# A minibinder for an RNA 2',3'-cyclic phosphodiesterase

The target was an RNA 2',3'-cyclic phosphodiesterase from Chloroflexota, and the binder was a 78-residue miniprotein.

Target sequence: MSETWRLFIAIELPEAILAQLTTVQERLKRQVPRGTVRWVRVAGIHLTLKFLGDVPLSQRDDIEHELAQAATGHTPFTLAARHLGCFPNPKRPRVVWVGVQGAVPALANLRDAVEEHIAPLGYPTEDRPFKPHLTLGRVQRDARRDEVARLGELIADTKLGELGRWDVSSVSLMRSELKPDGAVYSRLFSAPLDQ

Starting binder: MRKRFDARSPEFDERLEKLLRALGVDEEAAREIAKGVRQAIIAFGEDPEDLIWSAEDILEYLVDEGAITEEQARRALQ

In silico complex, binder last:
């Protein structure tokens, strides 16, 4: 049996944006009962473009090559982190996120290129809406219903303007490892955009 | 009708369509609603556990989205 890793393709965030997300996350933690939300480690916050799932290590070079090709012809573009939201809705949230604005069409074009280049390697394009977001935390499966409802109210009542802007200049191949205390992410390869 | 729905299961759309048609949703609408639910769950899921929803959770989501009424959801759970 060949060794496989869980891989995905993502935009990493600069430290300045991670610091702003930390501030928001700490604000929410002070108002949310312990055990309601499993908060994402700030260093692991990213913008996912495509999940690959279990990938044989023998395919890694081909994926890195196609990712570099997908990045060709795309120049850096500016995104903004803005608005606090949840999925599916404030009545019973499952995911807490910060929204992404700015050059969203450029981001969507890059995602489409990633899909086109990677799909022939055995990772078919998923029929999924492109809803870019920055996950701050996930509601625990055993969270109390009244606490989940209060979380939804808190999110809906929290007016969060623009936290910051950044230039996207690369797209990364990332590994996810599930550890006892949460997922750990590592960069395997980074493809620069043209410039 | 099974009590859990896995958004990566190849049977997800068919199972949810069947539930929706039993509630009176026409076939074309049921197909589009089921596809939309699957896509939304996948868009925000990261771990395999995120992709598995109970029938109750799906029905509550559908009520919130206006795809079915609260009475239809209540009936489906009985």
């Amino acid at each position: 049996m060949s060794e496989t890793w869980r891989l995905f393709i993502a935009i990493e965030l600069p430290e300045a944006i991670l610091a702003q997300l930390t501030t928001v996350q700490e604000r929410l933690k002070r108002q949310v009962p312990r055990g309601t939300v499993r908060w994402v480690r700030v260093a692991g916050i990213h913008l996912t473009l495509k999940f690959l799932g279990d990938v044989p290590l023998s395919q890694r070079d081909d994926i890195e090559h196609e990712l570099a090709q997908a990045a060709t012809g795309h120049t850096p573009f500016t995104l903004a982190a803005r608005h606090l939201g949840c999925f599916p809705n404030p009545k019973r949230p499952r995911v807490v996120w910060v929204g992404v604005q700015g050059a969203v069409p450029a981001l969507a074009n890059l995602r489409d290129a990633v899909e086109e280049h990677i799909a022939p390697l055995g990772y078919p394009t998923e029929d999924r809406p492109f809803k870019p977001h920055l996950t701050l935390g996930r509601v625990q499966r055993d969270a109390r219903r009244d606490e989940v409802a209060r979380l939804g109210e808190l999110i809906a009542d929290t007016k969060l303007g623009e936290l910051g802007r950044w230039d996207v200049s690369s797209v990364s191949l990332m590994r996810s490892e599930l550890k006892p205390d949460g997922a750990v992410y590592s960069r395997l390869f980074s493809a620069p955009l043209d410039q | 009708m099974r009590k859990r729905f896995d958004a990566r299961s190849p049977e997800f759309d068919e199972r949810l369509e069947k539930l929706l048609r039993a509630l009176g949703v026409d076939e074309e609408a049921a197909r589009e609603i089921a596809k939309g639910v699957r896509q939304a769950i996948i868009a925000f899921g990261e771990d395999p556990e995120d992709l598995i929803w109970s029938a109750e959770d799906i029905l509550e989501y559908l009520v919130d989205e206006g795809a079915i009424t609260e009475e239809q959801a209540r009936r489906a759970l009985q």

The site on the target comprised strand residues R38, F87, R94, V95, W97 and R138, helix residue R145, and loop residues P88, N89, K91, R92, D127, R128, P129, K131, H133 and R141. All structures and changes in binding came from computation, not measurement. Each design was built on the best one so far, called the baseline.

## The second and third helices

The first design combined F44A/I52V. Binder F44, on the second helix, had nestled among target F87, W97, K131 and H133, while I52, on the second strand, only grazed target R94. Predicted affinity went sharply down, and no reliable bound arrangement emerged. Losing the aromatic ring was the likelier cause, although the substitutions were not separated.

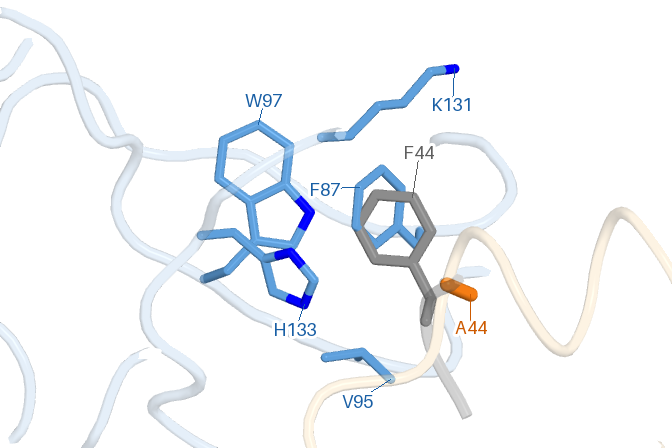
F44A is shown with the old side chain in gray, the new in orange, and target F87, V95, W97, K131 and H133 in blue. Only one of the repeated predictions is pictured each time, with dashes for its possible hydrogen bonds; the text counts only contacts that most of the models share.

D57E lengthened an acid on the third helix that had formed salt bridges with target R92 and R94. The predicted change in binding was a large increase, and this design became the baseline. E57 paired with target R94 and R141, suggesting that the extra methylene placed its carboxylate better. Elsewhere, binder R8, P48 and E49 gained contacts with target E126, R6 and R141, respectively.

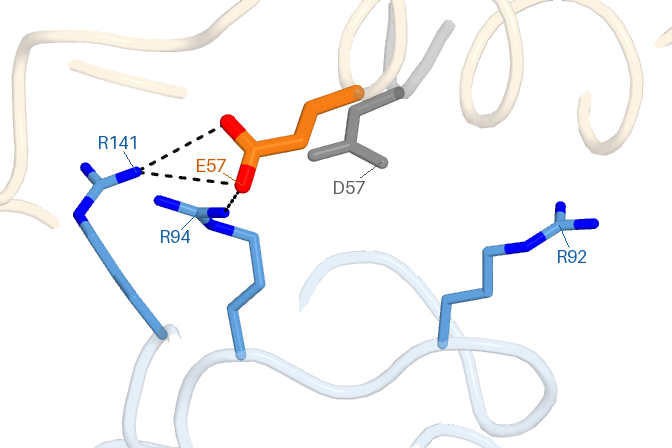
D57E is shown with target R92, R94 and R141.

Q39E/G45P altered the second helix and the following loop. Binder Q39 had hydrogen-bonded to the backbone of target D127 and lain along D127, R128 and P129; binder G45 had skimmed target F51 and R138. This form was predicted to perform far worse than the baseline. E39 held no stable contact, P45 merely brushed target T48, and two salt bridges elsewhere disappeared. Repulsion from target D127 or proline's backbone restriction could have been responsible.

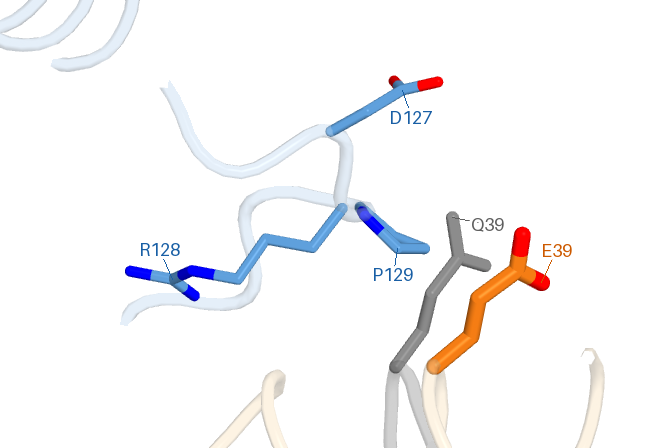
Q39E is shown with target D127, R128 and P129.

In R4W/D64N, binder R4 on the first strand had lacked a steady partner, whereas D64 on the third helix had hydrogen-bonded to target N89, touched K91 and paired with R92. The substitutions were expected to weaken the complex. W4 rested against target R141, but N64 kept only faint contact with target N89 and K91. The new packing may not have repaid the lost polar interactions.

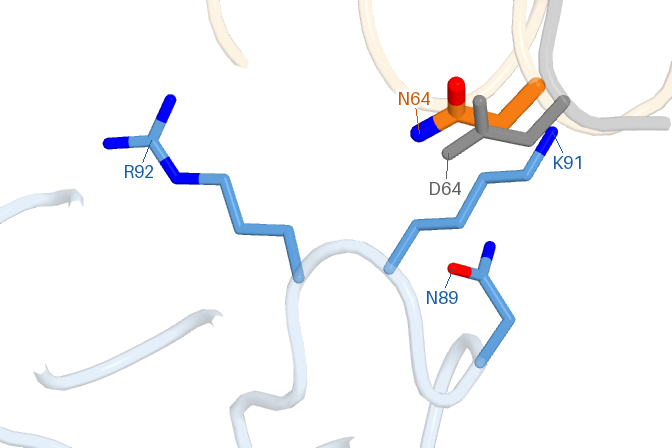
D64N is shown with target N89, K91 and R92.

## The end of the second helix and the adjoining loop

E46D shortened a loop residue that had hydrogen-bonded with target R6, H46, T48 and Y185, leaned on F51 and formed a salt bridge with R138. Predicted binding was preserved, and the baseline stayed. D46 hydrogen-bonded to target H133 and T135 instead, so alternative polar partners apparently compensated.

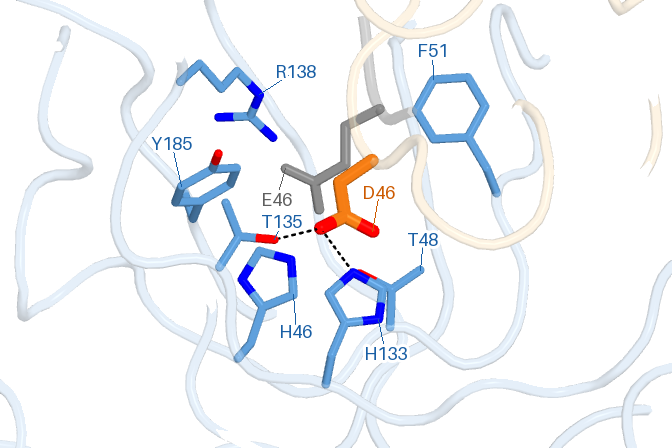
E46D is shown with target H46, T48, F51, H133, T135, R138 and Y185.

F44N/E46W replaced that same acid together with binder F44, which in this baseline supplemented its ring contacts with a backbone hydrogen bond to target R138. Computed binding fell far below the baseline, and the binder could not be placed with confidence. A small amide probably filled the ring's place poorly, though a bulky tryptophan in the loop may also have interfered.

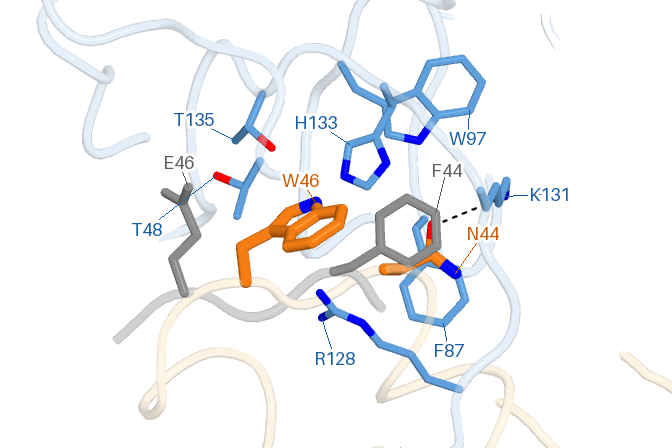
F44N/E46W is shown with target T48, F87, W97, R128, K131, H133 and T135.

E49R reversed the charge of a loop residue whose contact had been a backbone hydrogen bond with target R141. Predicted affinity went down. That bond survived, but R49 lay near target R38, and binder F44 and D50 each lost a contact with target R138. Repulsion between the arginines was a plausible cause.

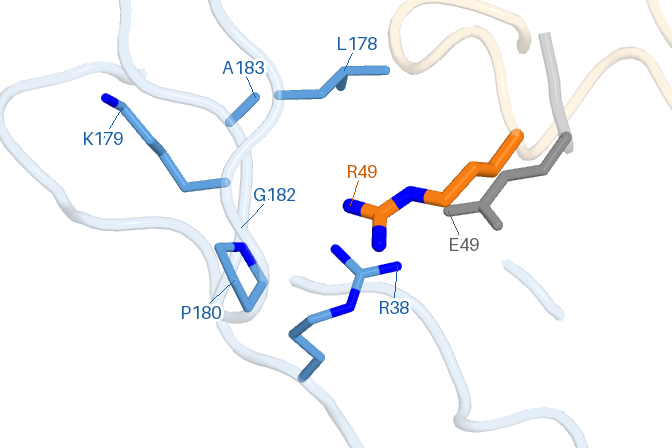
E49R is shown with target R38, L178, K179 and P180.

E49Q put a neutral amide at the same position, again replacing the glutamate bonded to target R141. Essentially no change in binding was predicted, and the baseline was kept. Q49 only grazed target R94 and R141. Together, the two designs suggested that a negative charge here was dispensable, whereas arginine was costly.

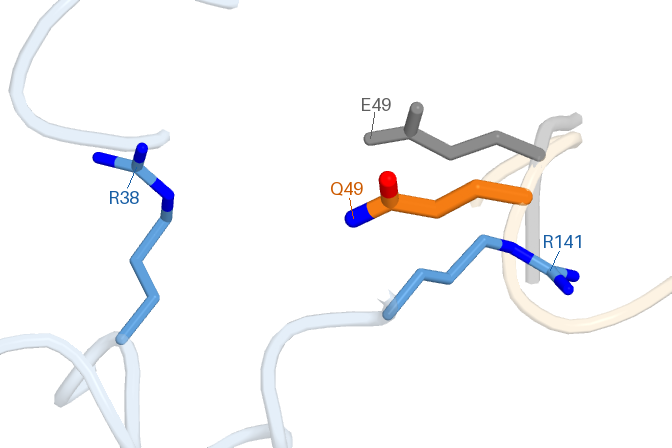
E49Q is shown with target R38 and R141.

## The surface around target F87 and R94

W53V changed a second-strand residue whose indole had lain against target F87, P88 and R94. The valine form was predicted to perform far worse than the baseline. V53 retained only a glancing contact with target R94, probably because it was too small to span that surface.

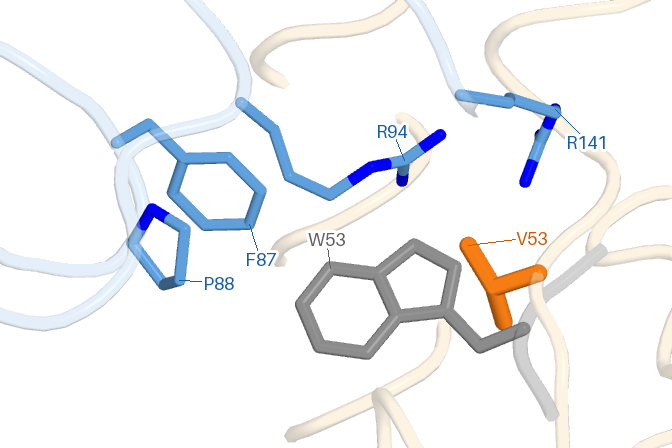
W53V is shown with target F87, P88, R94 and R141.

F44V/W53E exchanged both binder rings that had met target F87. The pair was expected to weaken the complex greatly, and the model gave no dependable placement. Loss of aromatic packing was a reasonable explanation, but neither substitution's share could be assigned.

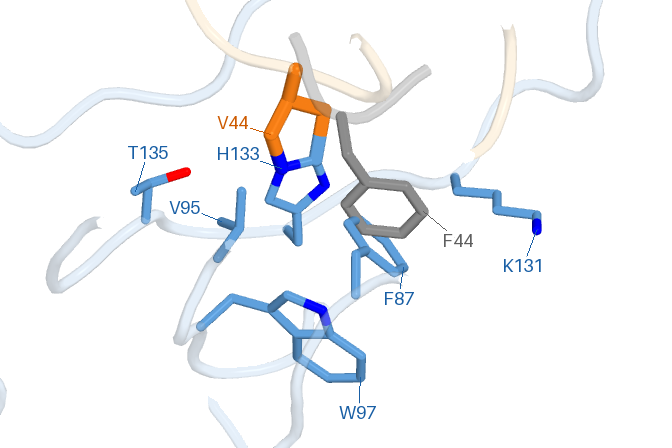
F44V is shown with target F87, V95, W97, K131, H133 and T135.

F44Y added a hydroxyl to the ring seated among target F87, W97, K131 and H133. Modelled binding was maintained, and the baseline kept phenylalanine. Y44 still met target F87, W97 and H133, while binder A43 picked up target K131. Retaining a six-membered aromatic ring appeared sufficient.

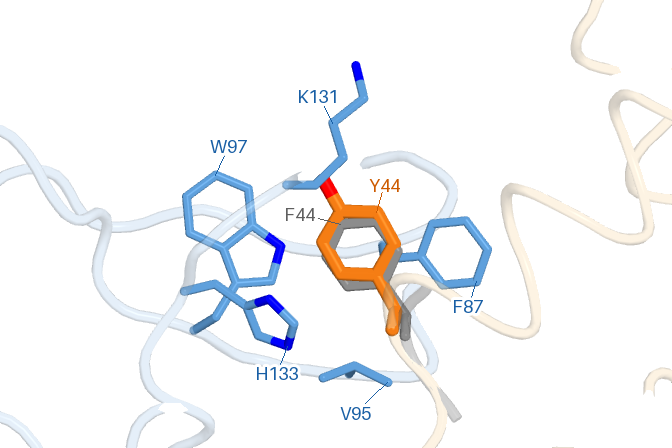
F44Y is shown with target F87, V95, W97, K131 and H133.

E57N replaced the acid bridging target R94 and R141 with a shorter, neutral residue. Predicted binding was down against the baseline. N57 scarcely reached target R94, and binder E49 and I52 lost their backbone hydrogen bonds with target R141. Alongside the aspartate comparison, this implied that both charge and reach mattered.

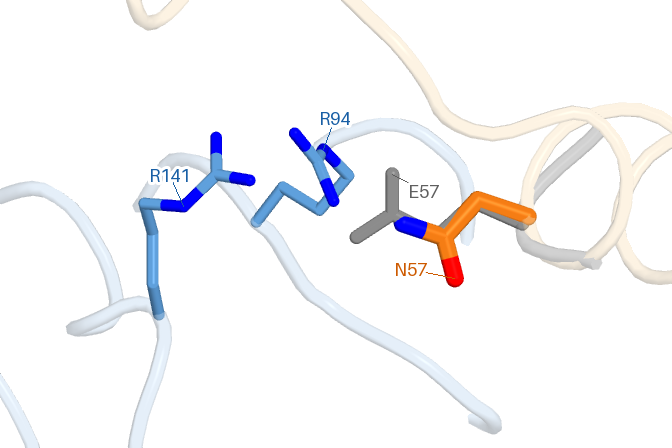
E57N is shown with target R94 and R141.

E49Q/W53Q altered the loop residue bonded to target R141 and the tryptophan covering target F87, P88 and R94. Predicted affinity dropped steeply, with no trustworthy bound structure. Because E49Q alone had been neutral, suspicion fell on W53Q.

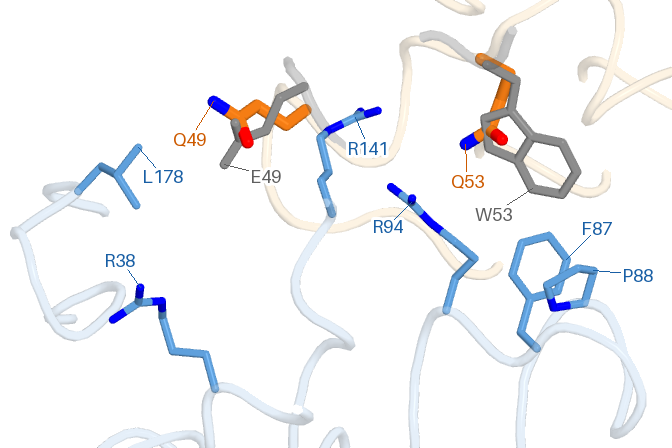
E49Q/W53Q is shown with target R38, F87, P88, R94 and R141.

W53Q was then made alone, replacing the indole on that same surface. The computed change in binding was a large decrease, and the binder's position again remained uncertain. This substitution therefore sufficed for the loss, presumably because glutamine could not supply a broad, flat packing face.

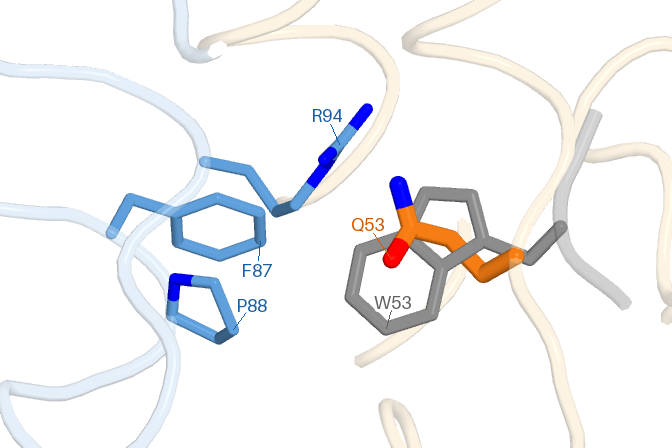
W53Q is shown with target F87, P88 and R94.

## The target's E126–R128 stretch and the surroundings of R138

R8M/K35L put nonpolar side chains in place of binder R8, in a loop, and K35, on the second helix, which had formed salt bridges with target E126 and D127, respectively. This form was predicted to fare far worse than the baseline. M8 settled against target F51, L52 and G53, L35 found no lasting partner, and binder Q39 lost packing against target D127 and P129. One or both salt bridges may have helped orient the binder.

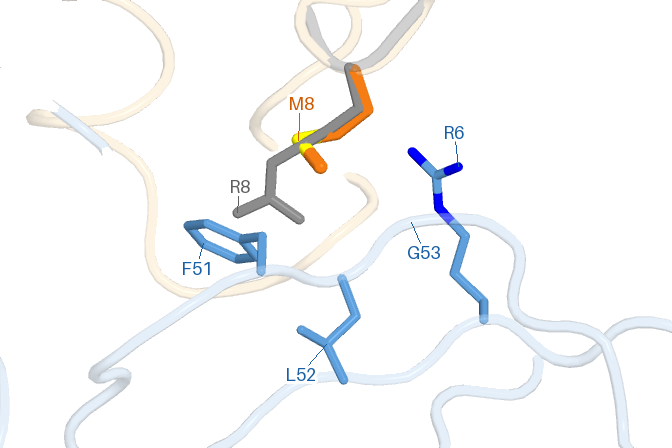
R8M is shown with target R6, F51, L52 and G53, with the old binder superimposed on the new placement.

In I42R/D47E, binder I42 on the second helix had rested against target R128, and loop residue D47 had lightly touched target R6, S176 and L178. The pair was expected to strengthen the complex and was carried forward into a new baseline. R42 still lay against target R128, E47 now packed against target R138, and binder E49 gained a backbone hydrogen bond with target R94. Some contacts disappeared, including the salt bridge of binder R8. The longer acid may have seated the loop better, but neither substitution was tested alone.

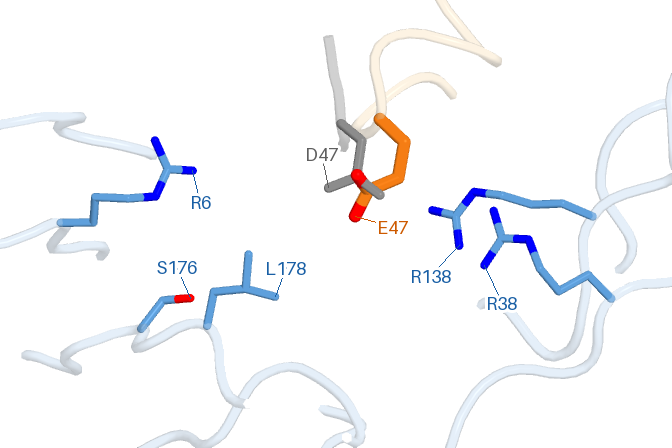
D47E is shown with target R6, R38, R138, S176 and L178.

E47K reversed the charge of the residue now lying against target R138. Predicted binding was greatly diminished. K47 sat close to target R38, and binder R42 lost its contact with target R128. As with E49R, repulsion from target R38 offered a likely explanation.

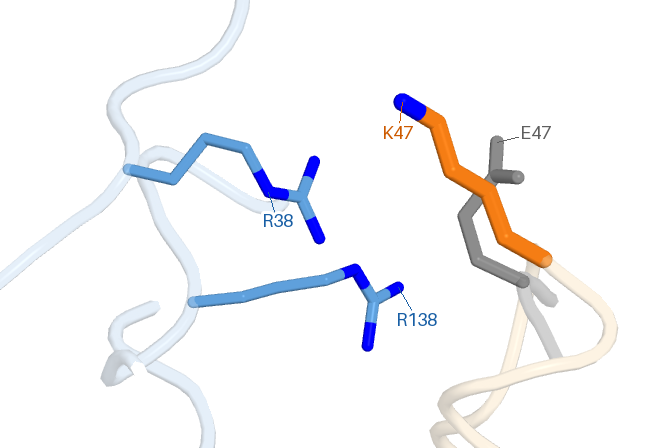
E47K is shown with target R38 and R138.

E46D was tried on the new baseline, where E46 only brushed target R138. Computed binding stayed level, and the substitution was not adopted. D46 hydrogen-bonded to target T135, and binder P48 regained contact with target R6. These added contacts brought no evident benefit, so either acid seemed adequate.

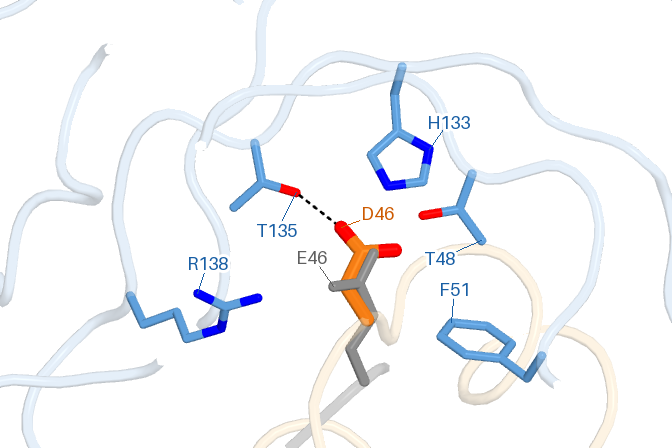
E46D is shown with target T48, F51, H133, T135 and R138.

## The whole interface

The best design carried I42R/D47E/D57E. It was predicted to bind far better than the starting binder, and its interface was modelled with confidence.

Final binder: MRKRFDARSPEFDERLEKLLRALGVDEEAAREIAKGVRQAIRAFGEEPEDLIWSAEEILEYLVDEGAITEEQARRALQ

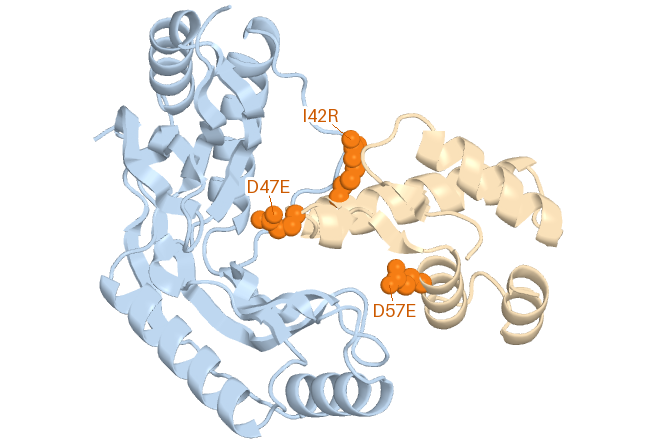
The final complex is shown with the target in pale blue, the binder in pale orange, and side chains differing from the start as orange spheres.

The predictions favored two aromatic anchors around target F87: phenylalanine or tyrosine at binder position 44, and tryptophan at 53. Around them, they favored acids facing the target's arginines, especially a glutamate at binder position 57, long enough to join target R94 and R141. Binder R42 and E47 were favored as a pair. Keeping binder K35, Q39 and D64 also looked prudent, though that evidence came only from double substitutions.

Binder position 46 accepted either acid, and 49 accepted glutamine. The predictions disfavored small or nonaromatic replacements for the anchors, a shorter side chain at 57, and positive charge at binder positions 47 or 49, near target R38.